Designing a minibinder for an IS110 family transposase

The target is a transposase of the IS110 family, possibly a single domain of it.

Target sequence: MSIKYSVGLDVASKKIDICMSVIDCNQKVTVVASTSFPNTLKGFQSMDEWIVKKKKLQEIPLVMCMEATGVYHENCALYFSEKKYAVSIILPNKAKHYLISLGLKSKNDSIDAKGLSKMGAEQCLELWQPMGKLYYELRQYTRQYQNLQDQKTVINNQLHALENSMYMSEMMINQQKAIIELIEEQLKELEKLMKNLINSDQVLKQKVDNICKIKGIALLSVSTIIAETNGFELFKNYKQLVSYAGFDVVERESGTSVGKTKISKKGNSRIRRALFMPAFLAIKYKEKPLVDLYERTFAKHGIKMKSYVAVQKKLLVLIYHIWKKNELYNPDYKKDSPEMNSEAIQDNSLKSGFSELQNYEKKEDNETKDKKKEKIHSHCEVA

Starting binder sequence: MDEELKKLAKRLMDKFSLFQISYDEYEAEFQKNPKKGKLDKLYKKFNEFMKALDEFFEELEKRR

Co-folded model of the target and the binder:
Amino acid sequence: MSIKYSVGLDVASKKIDICMSVIDCNQKVTVVASTSFPNTLKGFQSMDEWIVKKKKLQEIPLVMCMEATGVYHENCALYFSEKKYAVSIILPNKAKHYLISLGLKSKNDSIDAKGLSKMGAEQCLELWQPMGKLYYELRQYTRQYQNLQDQKTVINNQLHALENSMYMSEMMINQQKAIIELIEEQLKELEKLMKNLINSDQVLKQKVDNICKIKGIALLSVSTIIAETNGFELFKNYKQLVSYAGFDVVERESGTSVGKTKISKKGNSRIRRALFMPAFLAIKYKEKPLVDLYERTFAKHGIKMKSYVAVQKKLLVLIYHIWKKNELYNPDYKKDSPEMNSEAIQDNSLKSGFSELQNYEKKEDNETKDKKKEKIHSHCEVA
Amino acid sequence: MDEELKKLAKRLMDKFSLFQISYDEYEAEFQKNPKKGKLDKLYKKFNEFMKALDEFFEELEKRR
């Protein structure tokens, strides 16, 4: 007697592999069918029709299971959630560990649609609730900001080359400057949109303000991280978050000169990118728990980049902790954080962030003699 | 913020952007075929950024 259908989806950028399985009352899982569809709206519609055709027992439940792949699964998950399907999004390490523990896959194998369908058939997985429109819109803004910033960097390189060429063309220099000015205006518009969106929800505003009290973390950094994690809703603990961001892979690859480690998923590079400047600033502002971590890591490995990656990871875990504390106990704003200083400075990845940093320094300069710690400078410098 | 500090801040952000590009390039190439040349470029950009960061904070400390 069949008791549940399970549909596993292996979602890639252009294609979705799909496998339907059914489990019976004796716990036997049988594959019903498998195929592929494009990762497009028309592909989702065809997939829905395929599911209806292959699900012969209409009265038993069906669950859909897909792996969190950073970005590629989101449209598919939203489409089927709106169609009222029971959708579960599984973190990669959870699915891998489950299948390895049953002997169904080696630790080197990738997870495929069949494996996900088996996991969904055998387990009662938590159902995914779509994020509100707010986090989806925020992610659009942070991703567009990154795209425009990358374009600006390319054009600045071209402008620098033109200005230093032996046969300088003022007309071409002016063309590139005009493009840069347009991009800068668009970046300012995106900053305003992100700020307005965050300020439109008082709970979200309070959570973001609390995180921004960490010196070196500004609105753009926080906005990127919460948008890319959907407000951390996928994670039961910080270890799942660290794996999703890919810090275990990045630590093994950055700065190593000894033997290769096993390559796994890279995680969400947008999260790692957002944490670079905060990590560098945390050391410059002498945040003691982070400086201590930097110094221990540098003493152990002798590699500055590896130390900064460790600081990035610690910052991400701290951000997660602050976010979850506010979620659990409501408006009693946090009262104990041994790893946090009370004064916040903004991330200077934005022009306005540097202006606010300068204003902060002018107001508070006479309080901290410890900002002259040469020990920190000796650990931060390579040349 | 005076003009010297604004100049240092702009240079810092430009060097940071170049570092981020080189880091993304390193990660992409490491997945295909790790090469010493890409790591050398990454550390060159990292060192240039770190120098700009030190200069900015040295100027900040002069203004305290």
């Amino acid at each position: 007697m069949s008791i549940k259908y399970s549909v596993g989806l292996d979602v890639a950028s252009k294609k979705i592999d799909i496998c339907m399985s059914v489990i019976d009352c004796n716990q036997k899982v049988t594959v019903v069918a498998s195929t592929s569809f494009p990762n497009t709206l028309k592909g989702f519609q065809s997939m829905d029709e395929w599911i209806v055709k292959k699900k012969k027992l209409q009265e038993i439940p069906l669950v859909m299971c897909m792996e969190a792949t950073g970005v590629y699964h989101e449209n598919c998950a939203l489409y089927f959630s709106e169609k009222k399907y029971a959708v579960s999004i599984i973190l990669p390490n959870k699915a891998k560990h489950y299948l390895i523990s049953l002997g169904l896959k080696s630790k080197n194998d990738s997870i495929d649609a069949k494996g996900l369908s088996k996991m969904g058939a055998e387990q009662c997985l938590e159902l995914w609730q779509p994020m509100g429109k707010l986090y989806y819109e925020l992610r659009q803004y942070t991703r567009q900001y990154q795209n425009l910033q990358d374009q600006k960097t390319v054009i600045n390189n071209q402008l620098h080359a033109l200005e230093n060429s032996m046969y300088m063309s003022e007309m071409m220099i002016n063309q590139q400057k005009a493009i840069i000015e347009l991009i800068e205006e668009q970046l300012k518009e995106l900053e305003k949109l992100m700020k307005n969106l965050i300020n439109s929800d008082q709970v979200l505003k309070q959570k973001v303000d609390n995180i921004c009290k960490i010196k070196g973390i500004a609105l753009l950094s926080v906005s990127t991280i919460i948008a890319e994690t959907n407000g951390f809703e996928l994670f039961k603990n910080y270890k799942q978050l660290v794996s999703y961001a890919g810090f275990d892979v990045v630590e093994r690859e950055s700065g190593t000169s000894v033997g290769k480690t096993k390559i796994s998923k890279k995680g969400n590079s947008r999260i790692r990118r957002a944490l670079f400047m905060p990590a560098f600033l945390a050391i410059k502002y002498k945040e003691k728990p982070l400086v201590d971590l930097y110094e221990r890591t540098f003493a152990k490995h002798g590699i500055k980049m590896k130390s900064y990656v460790a600081v990035q990871k610690k910052l991400l875990v701290l951000i997660y902790h602050i976010w979850k504390k506010n979620e659990l106990y409501n408006p009693d704003y946090k009262k104990d954080s041994p790893e946090m200083n009370s004064e916040a400075i903004q991330d200077n990845s934005l022009k306005s962030g540097f202006s606010e940093l300068q204003n902060y320094e002018k107001k508070e300069d006479n309080e901290t003699k410890d900002k002259k710690k040469e020990k920190i400078h000796s650990h931060c410098e390579v040349a | 913020m005076d003009e010297e500090l604004k100049k240092l801040a702009k240079r810092l952000m430009d060097k940071f952007s170049l570092f981020q590009i080189s880091y993304d390039e390193y990660e992409a190439e490491f997945q295909k075929n790790p090469k010493k040349g890409k790591l050398d470029k990454l550390y060159k950009k990292f060192n240039e950024f770190m120098k700009a960061l030190d200069e900015f904070f040295e100027e900040l400390e002069k203004r305290r």

Every structure and effect described here comes from a model that predicts and rates the interface, not from measurement.

Step 1. Problem: In the binder, leucine 12 changes to glutamate, tyrosine 26 to tryptophan and tyrosine 43 to proline. The first two, in helix 1, have no consistent contact with the target, while Tyr43 in helix 2 rests against target Met305. How does the design fare? Solution: It underperforms in silico, and the starting design remains the running best. No reliable binding mode emerges, so its contacts are unknown. Proline lacks the backbone hydrogen that a helix needs and may distort helix 2, although any of the three changes could contribute.

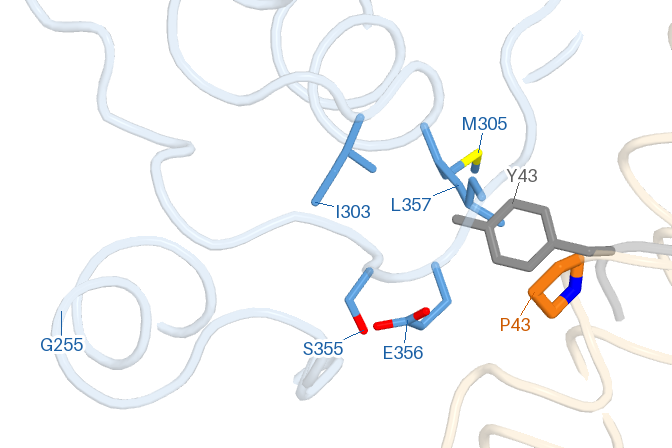
Tyrosine 43 to proline near target Ile303 and Met305, with the old side chain in gray, the new one in orange and target residues in blue. The close-ups each come from a single predicted structure, whose polar contacts are dashed; the text follows the consensus of the predictions, so the two can differ.

Step 2. Problem: What follows from changing glutamate 27 to aspartate and phenylalanine 57 to glutamate? Binder Glu27 forms a salt bridge with target Arg272, and Phe57 lies against target Leu281, Lys284 and Tyr285. Solution: The pair is predicted to impair binding severely and is dropped. The model cannot place this binder with confidence. Aspartate keeps the charge at position 27, so the likelier cause is the replacement of a hydrophobic ring with a carboxylate, which is costly to bury.

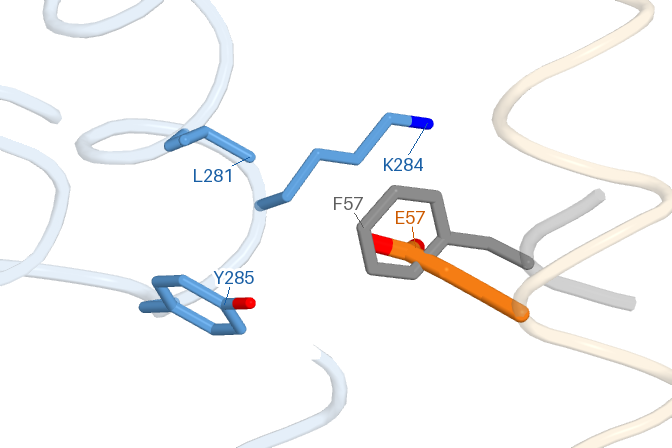
Phenylalanine 57 to glutamate, with target Leu281, Lys284 and Tyr285.

Step 3. Problem: Methionine 1 changes to tyrosine, glutamine 20 to serine and leucine 60 to glutamine. Of these, only Gln20 in helix 1 steadily engages the target, lying against Arg273 and hydrogen bonding to its backbone. What is the effect? Solution: The variant comes out behind in the prediction and is set aside. Its placement is uncertain, but serine may be too short to reach the backbone that glutamine contacts. The other two changes are not tested separately.

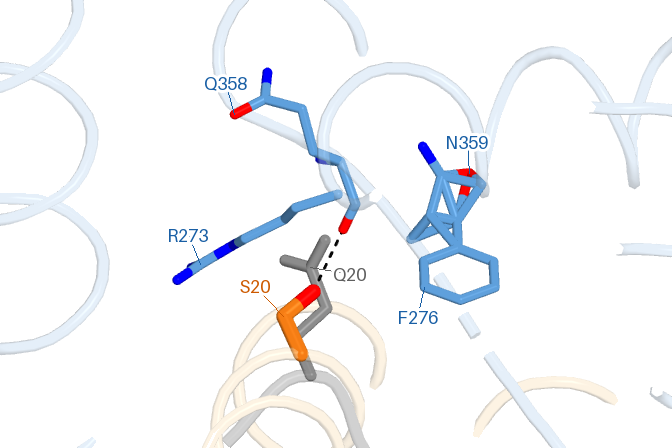
Glutamine 20 to serine, with target residues including Arg273 and Phe276.

Step 4. Problem: Aspartate 2 changes to threonine and leucine 42 to isoleucine. Asp2, at the binder's tip, has no regular partner, whereas Leu42 in helix 2 touches target Met305. How does this compare with the running best? Solution: It is inferior by the score and is not kept. With no dependable pose, contacts cannot explain the result. Isoleucine branches closer to the backbone than leucine and might fit differently, but the change at position 2 could also matter.

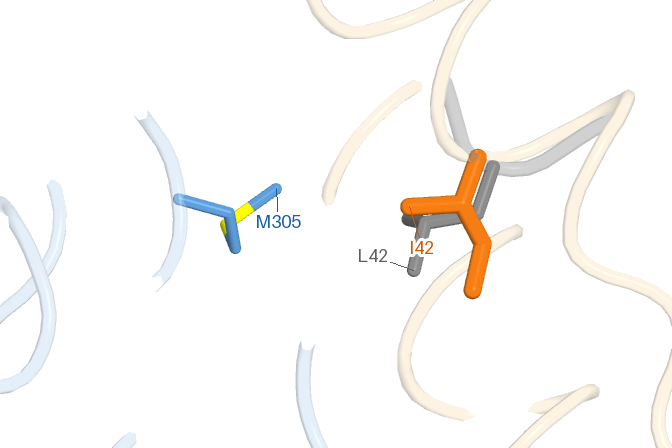
Leucine 42 to isoleucine beside target Met305, with the variant laid onto the earlier design's pose.

Step 5. Problem: What happens with phenylalanine 16 to tyrosine, leucine 42 to proline and phenylalanine 46 to alanine? Binder Phe16 contacts target Phe276, Met277 and Phe280, and Leu42 meets target Met305. Phe46 sits among target Phe280, Lys304, Met305 and Tyr308. Solution: The combination is predicted to be harmful, leaving the running best as it is. The model finds no convincing arrangement. Proline could disrupt helix 2 and alanine removes a well-surrounded ring, so the result says little about tyrosine at position 16.

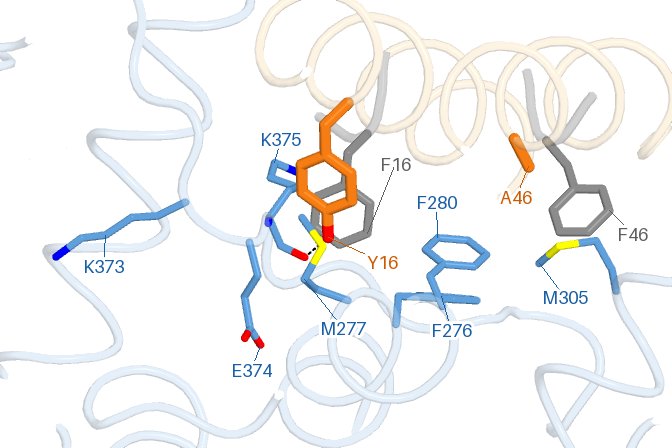
Phenylalanine 16 to tyrosine and phenylalanine 46 to alanine, with target Phe276, Met277, Phe280 and Met305.

Step 6. Problem: In helix 2, methionine 50 changes to isoleucine and leucine 53 to aspartate. Met50 leans on target Tyr308, and Leu53 on target Lys284. Which way does the prediction move? Solution: The design falls far behind and is discarded, with no trustworthy pose. Aspartate might seem a natural partner for lysine, but leucine probably covers the hydrocarbon part of that side chain. Putting a short, charged residue there is the more suspect change, since isoleucine keeps position 50 hydrophobic.

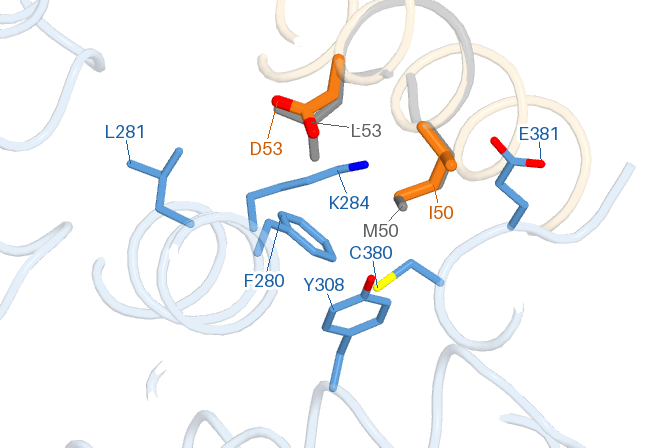
Leucine 53 to aspartate and methionine 50 to isoleucine, laid onto the earlier design's pose, with target Phe280, Leu281, Lys284 and Tyr308.

Step 7. Problem: Alanine 9 changes to valine, phenylalanine 19 to proline and phenylalanine 46 to valine. Ala9 has no lasting target contact. Phe19 touches target Phe276, Phe280 and Met305, and Phe46 shares the last two while also reaching target Lys304 and Tyr308. What is the result? Solution: The variant underperforms heavily in silico and is rejected. Its position on the target is unresolved. It loses two rings from the same hydrophobic patch and gains a proline within helix 1, and either could account for the decline.

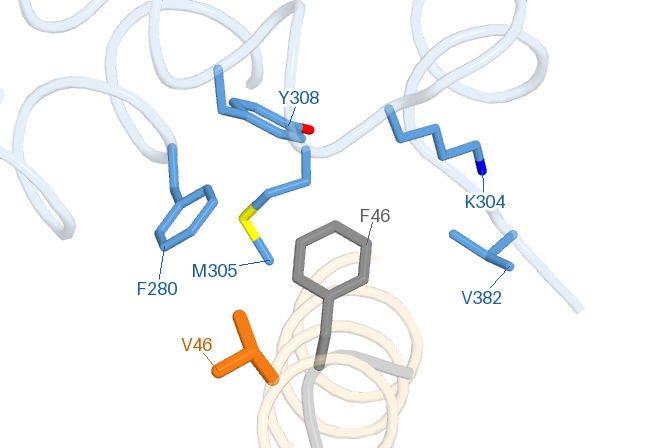
Phenylalanine 46 to valine, laid onto the earlier design's pose, with target Phe280, Lys304, Met305 and Tyr308.

Step 8. Problem: In helix 1, isoleucine 21 changes to leucine and glutamine 31 to arginine. Ile21 rests on target Thr153, and Gln31 on Ile263 and Lys266 in a target loop. How does the pair perform? Solution: It is predicted to improve binding greatly, and both changes enter the running best. The binder shifts, and its Phe30 picks up target Lys262. Leu21 only grazes target Thr153 and Val154, while Arg31 hydrogen bonds to the backbone of target Lys265, despite lying near the like charge of target Arg272. Arginine's long reach may help hold the loop, and leucine suits a helix better than isoleucine, but their contributions cannot be separated.

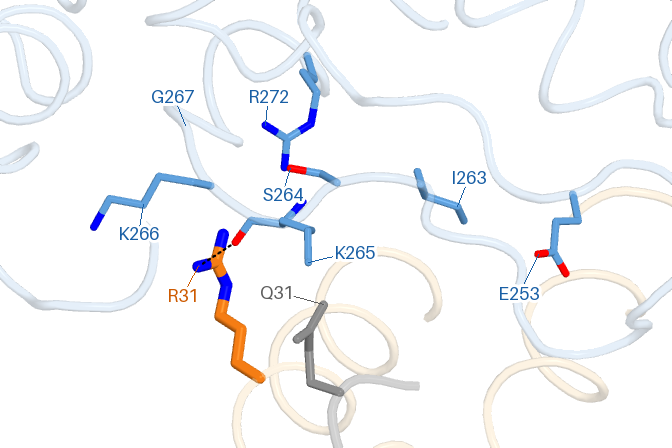
Glutamine 31 to arginine, with target residues including Ile263, Lys265, Lys266 and Arg272.

Step 9. Problem: What comes of changing leucine 18 to histidine and glutamate 61 to isoleucine? Binder Leu18 lies against target Thr153, while Glu61, late in helix 2, has no steady partner on the target. Solution: The design is far inferior by the score, so neither change stays. In a shifted pose, His18 still touches Thr153 and adds a hydrogen bond to target Asn157, and Ile61 remains out of steady contact. These contacts do not explain the loss, a reminder that an extra hydrogen bond need not mean a better prediction.

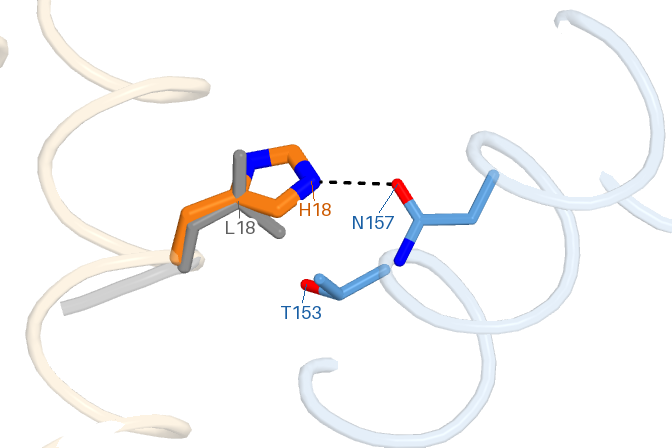
Leucine 18 to histidine, with target Thr153 and Asn157.

Step 10. Problem: Leucine 5 changes to valine, phenylalanine 56 to tryptophan and phenylalanine 57 to glutamine. In the running best, neither Leu5 nor Phe56 consistently touches the target, and Phe57 meets target Leu281, Lys284 and Tyr285. What does the model make of this? Solution: The changes are predicted to be very harmful and are abandoned. No firm pose results. As in step 2, a polar replacement for Phe57 accompanies a large decline, suggesting that this site needs a hydrophobic side chain, though neither step isolates it.

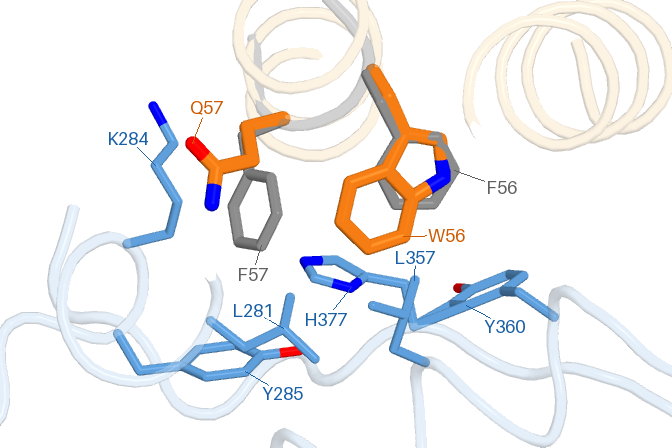
Phenylalanine 57 to glutamine and phenylalanine 56 to tryptophan, laid onto the earlier design's pose, with target Leu281, Lys284, Tyr285 and Leu357.

Step 11. Problem: Phenylalanine 16 changes to valine, arginine 31 to phenylalanine and leucine 60 to tyrosine. Phe16 lies on target Phe276, Met277 and Phe280, Arg31 bonds to the backbone of target Lys265, and Leu60 has no regular contact. Where does the variant land? Solution: It comes out behind in the prediction and is not carried forward. Val16 merely brushes Met277, Phe31 rests on target Ile263 and Lys266 without the hydrogen bond, and Tyr60 finds no steady partner. As the pose moves, binder Met13 loses target Met277 and binder Tyr43 loses target Met305. Valine is probably too small for its site, and the lost bond may add to the cost.

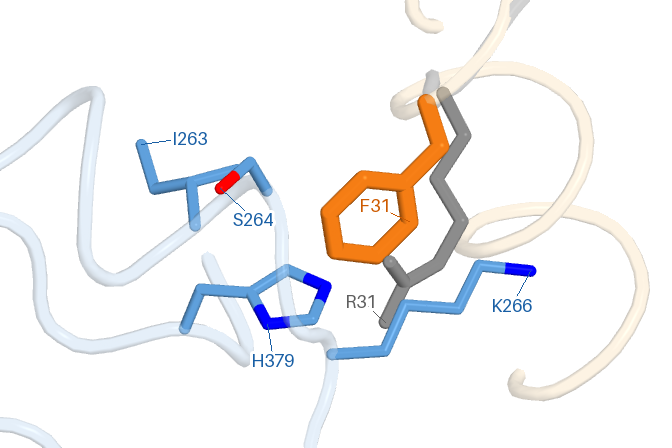
Arginine 31 to phenylalanine, with the old binder laid onto the new pose, near target Ile263, Ser264 and Lys266.

Step 12. Problem: What is the effect of phenylalanine 16 to tyrosine together with glutamate 27 to aspartate? Phe16 sits against target Phe276, Met277 and Phe280, and Glu27 pairs with target Arg272. Solution: This design outperforms the running best in silico and replaces it. Tyr16 keeps the ring's contacts and adds hydrogen bonds to the backbone of target Arg273 and Met277. Asp27 retains the salt bridge, though binder Phe30 leaves target Lys262 as the pose adjusts. The added hydroxyl plausibly helps by bonding at no cost to packing. Both changes appeared in declining variants, in steps 2 and 5, which points to their companions there, although the surrounding sequence now differs.

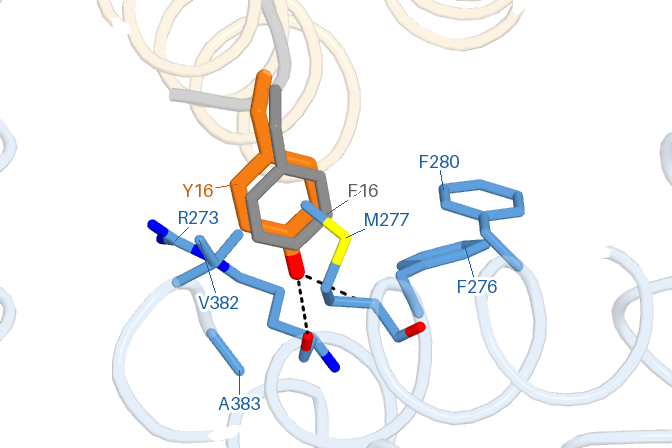
Phenylalanine 16 to tyrosine, with target Arg273, Phe276, Met277 and Phe280.

Step 13. Problem: Aspartate 2 changes to serine, aspartate 24 to alanine and methionine 50 to isoleucine. Asp2 has no steady contact. Asp24 forms a salt bridge with target Arg273 but also sits near target Asp150, and Met50 now touches target Phe280 and Tyr308. How does this set fare? Solution: It is predicted to be helpful, and all three changes are kept. Ser2 stays free, Ala24 hardly reaches either former neighbor, and Ile50 preserves methionine's contacts, supporting the suspicion of Asp53 in step 6. With the binder repositioned, its Leu21 settles on target Val154 and its Asp27 hydrogen bonds to target Ser269, while Tyr16 stops packing against target Phe276 and Arg31 against target Lys265. Relieving repulsion from Asp150 may outweigh the lost salt bridge, though no change is tested alone.

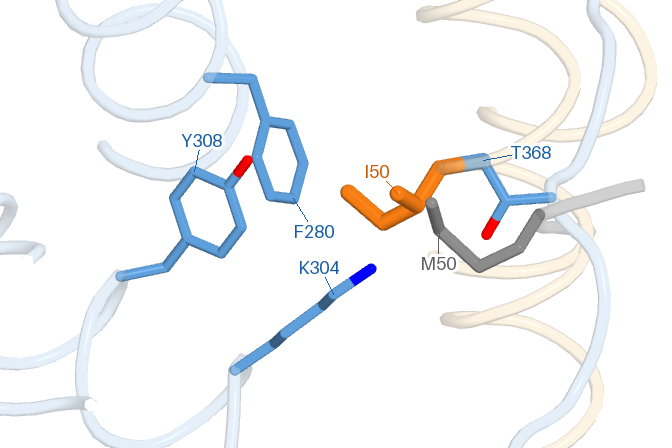
Methionine 50 to isoleucine, with target Phe280, Lys304 and Tyr308.

The best design overall combines the changes from steps 8, 12 and 13. It comes out far ahead of the start in the prediction, with a confidently modelled interface.

Final binder sequence: MSEELKKLAKRLMDKYSLFQLSYAEYDAEFRKNPKKGKLDKLYKKFNEFIKALDEFFEELEKRR

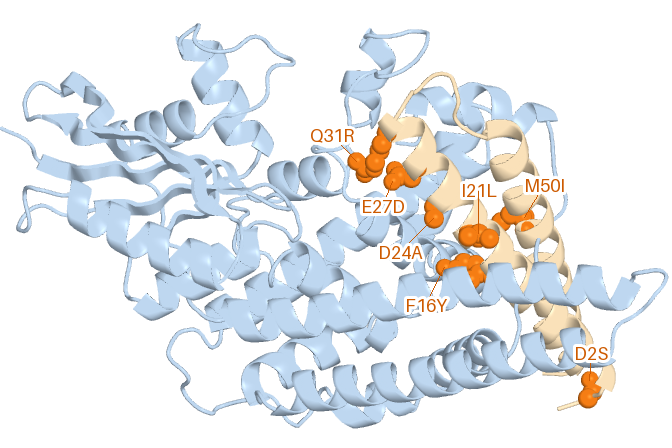
The final complex, with the target in pale blue, the binder in pale orange and side chains that differ from the start as orange spheres.

For this target, the predictions favor a broad hydrophobic face on two unbroken helices. Binder Phe19, Phe46, Phe49, Ile50 and Leu53 gather around target Phe280, while Phe57 covers target Leu281, Lys284 and Tyr285. Position 16 appears to want a large ring, with tyrosine also bonding to the backbone of target Met277. Leucines at 18 and 21 lie on target Thr153.

Around that face, the favored design has polar side chains that reach specific partners: Gln20 for target Arg273, an acid at 27 for target Arg272, Asp54 for target Lys284, and Arg31 for the target loop's backbone, finally at Gly267. A small, neutral residue seems to suit position 24, near target Asp150. The predictions argue against prolines within the helices, small residues at 16 or 46, and polar ones at 53 or 57, with the caution that each was tried only alongside other changes.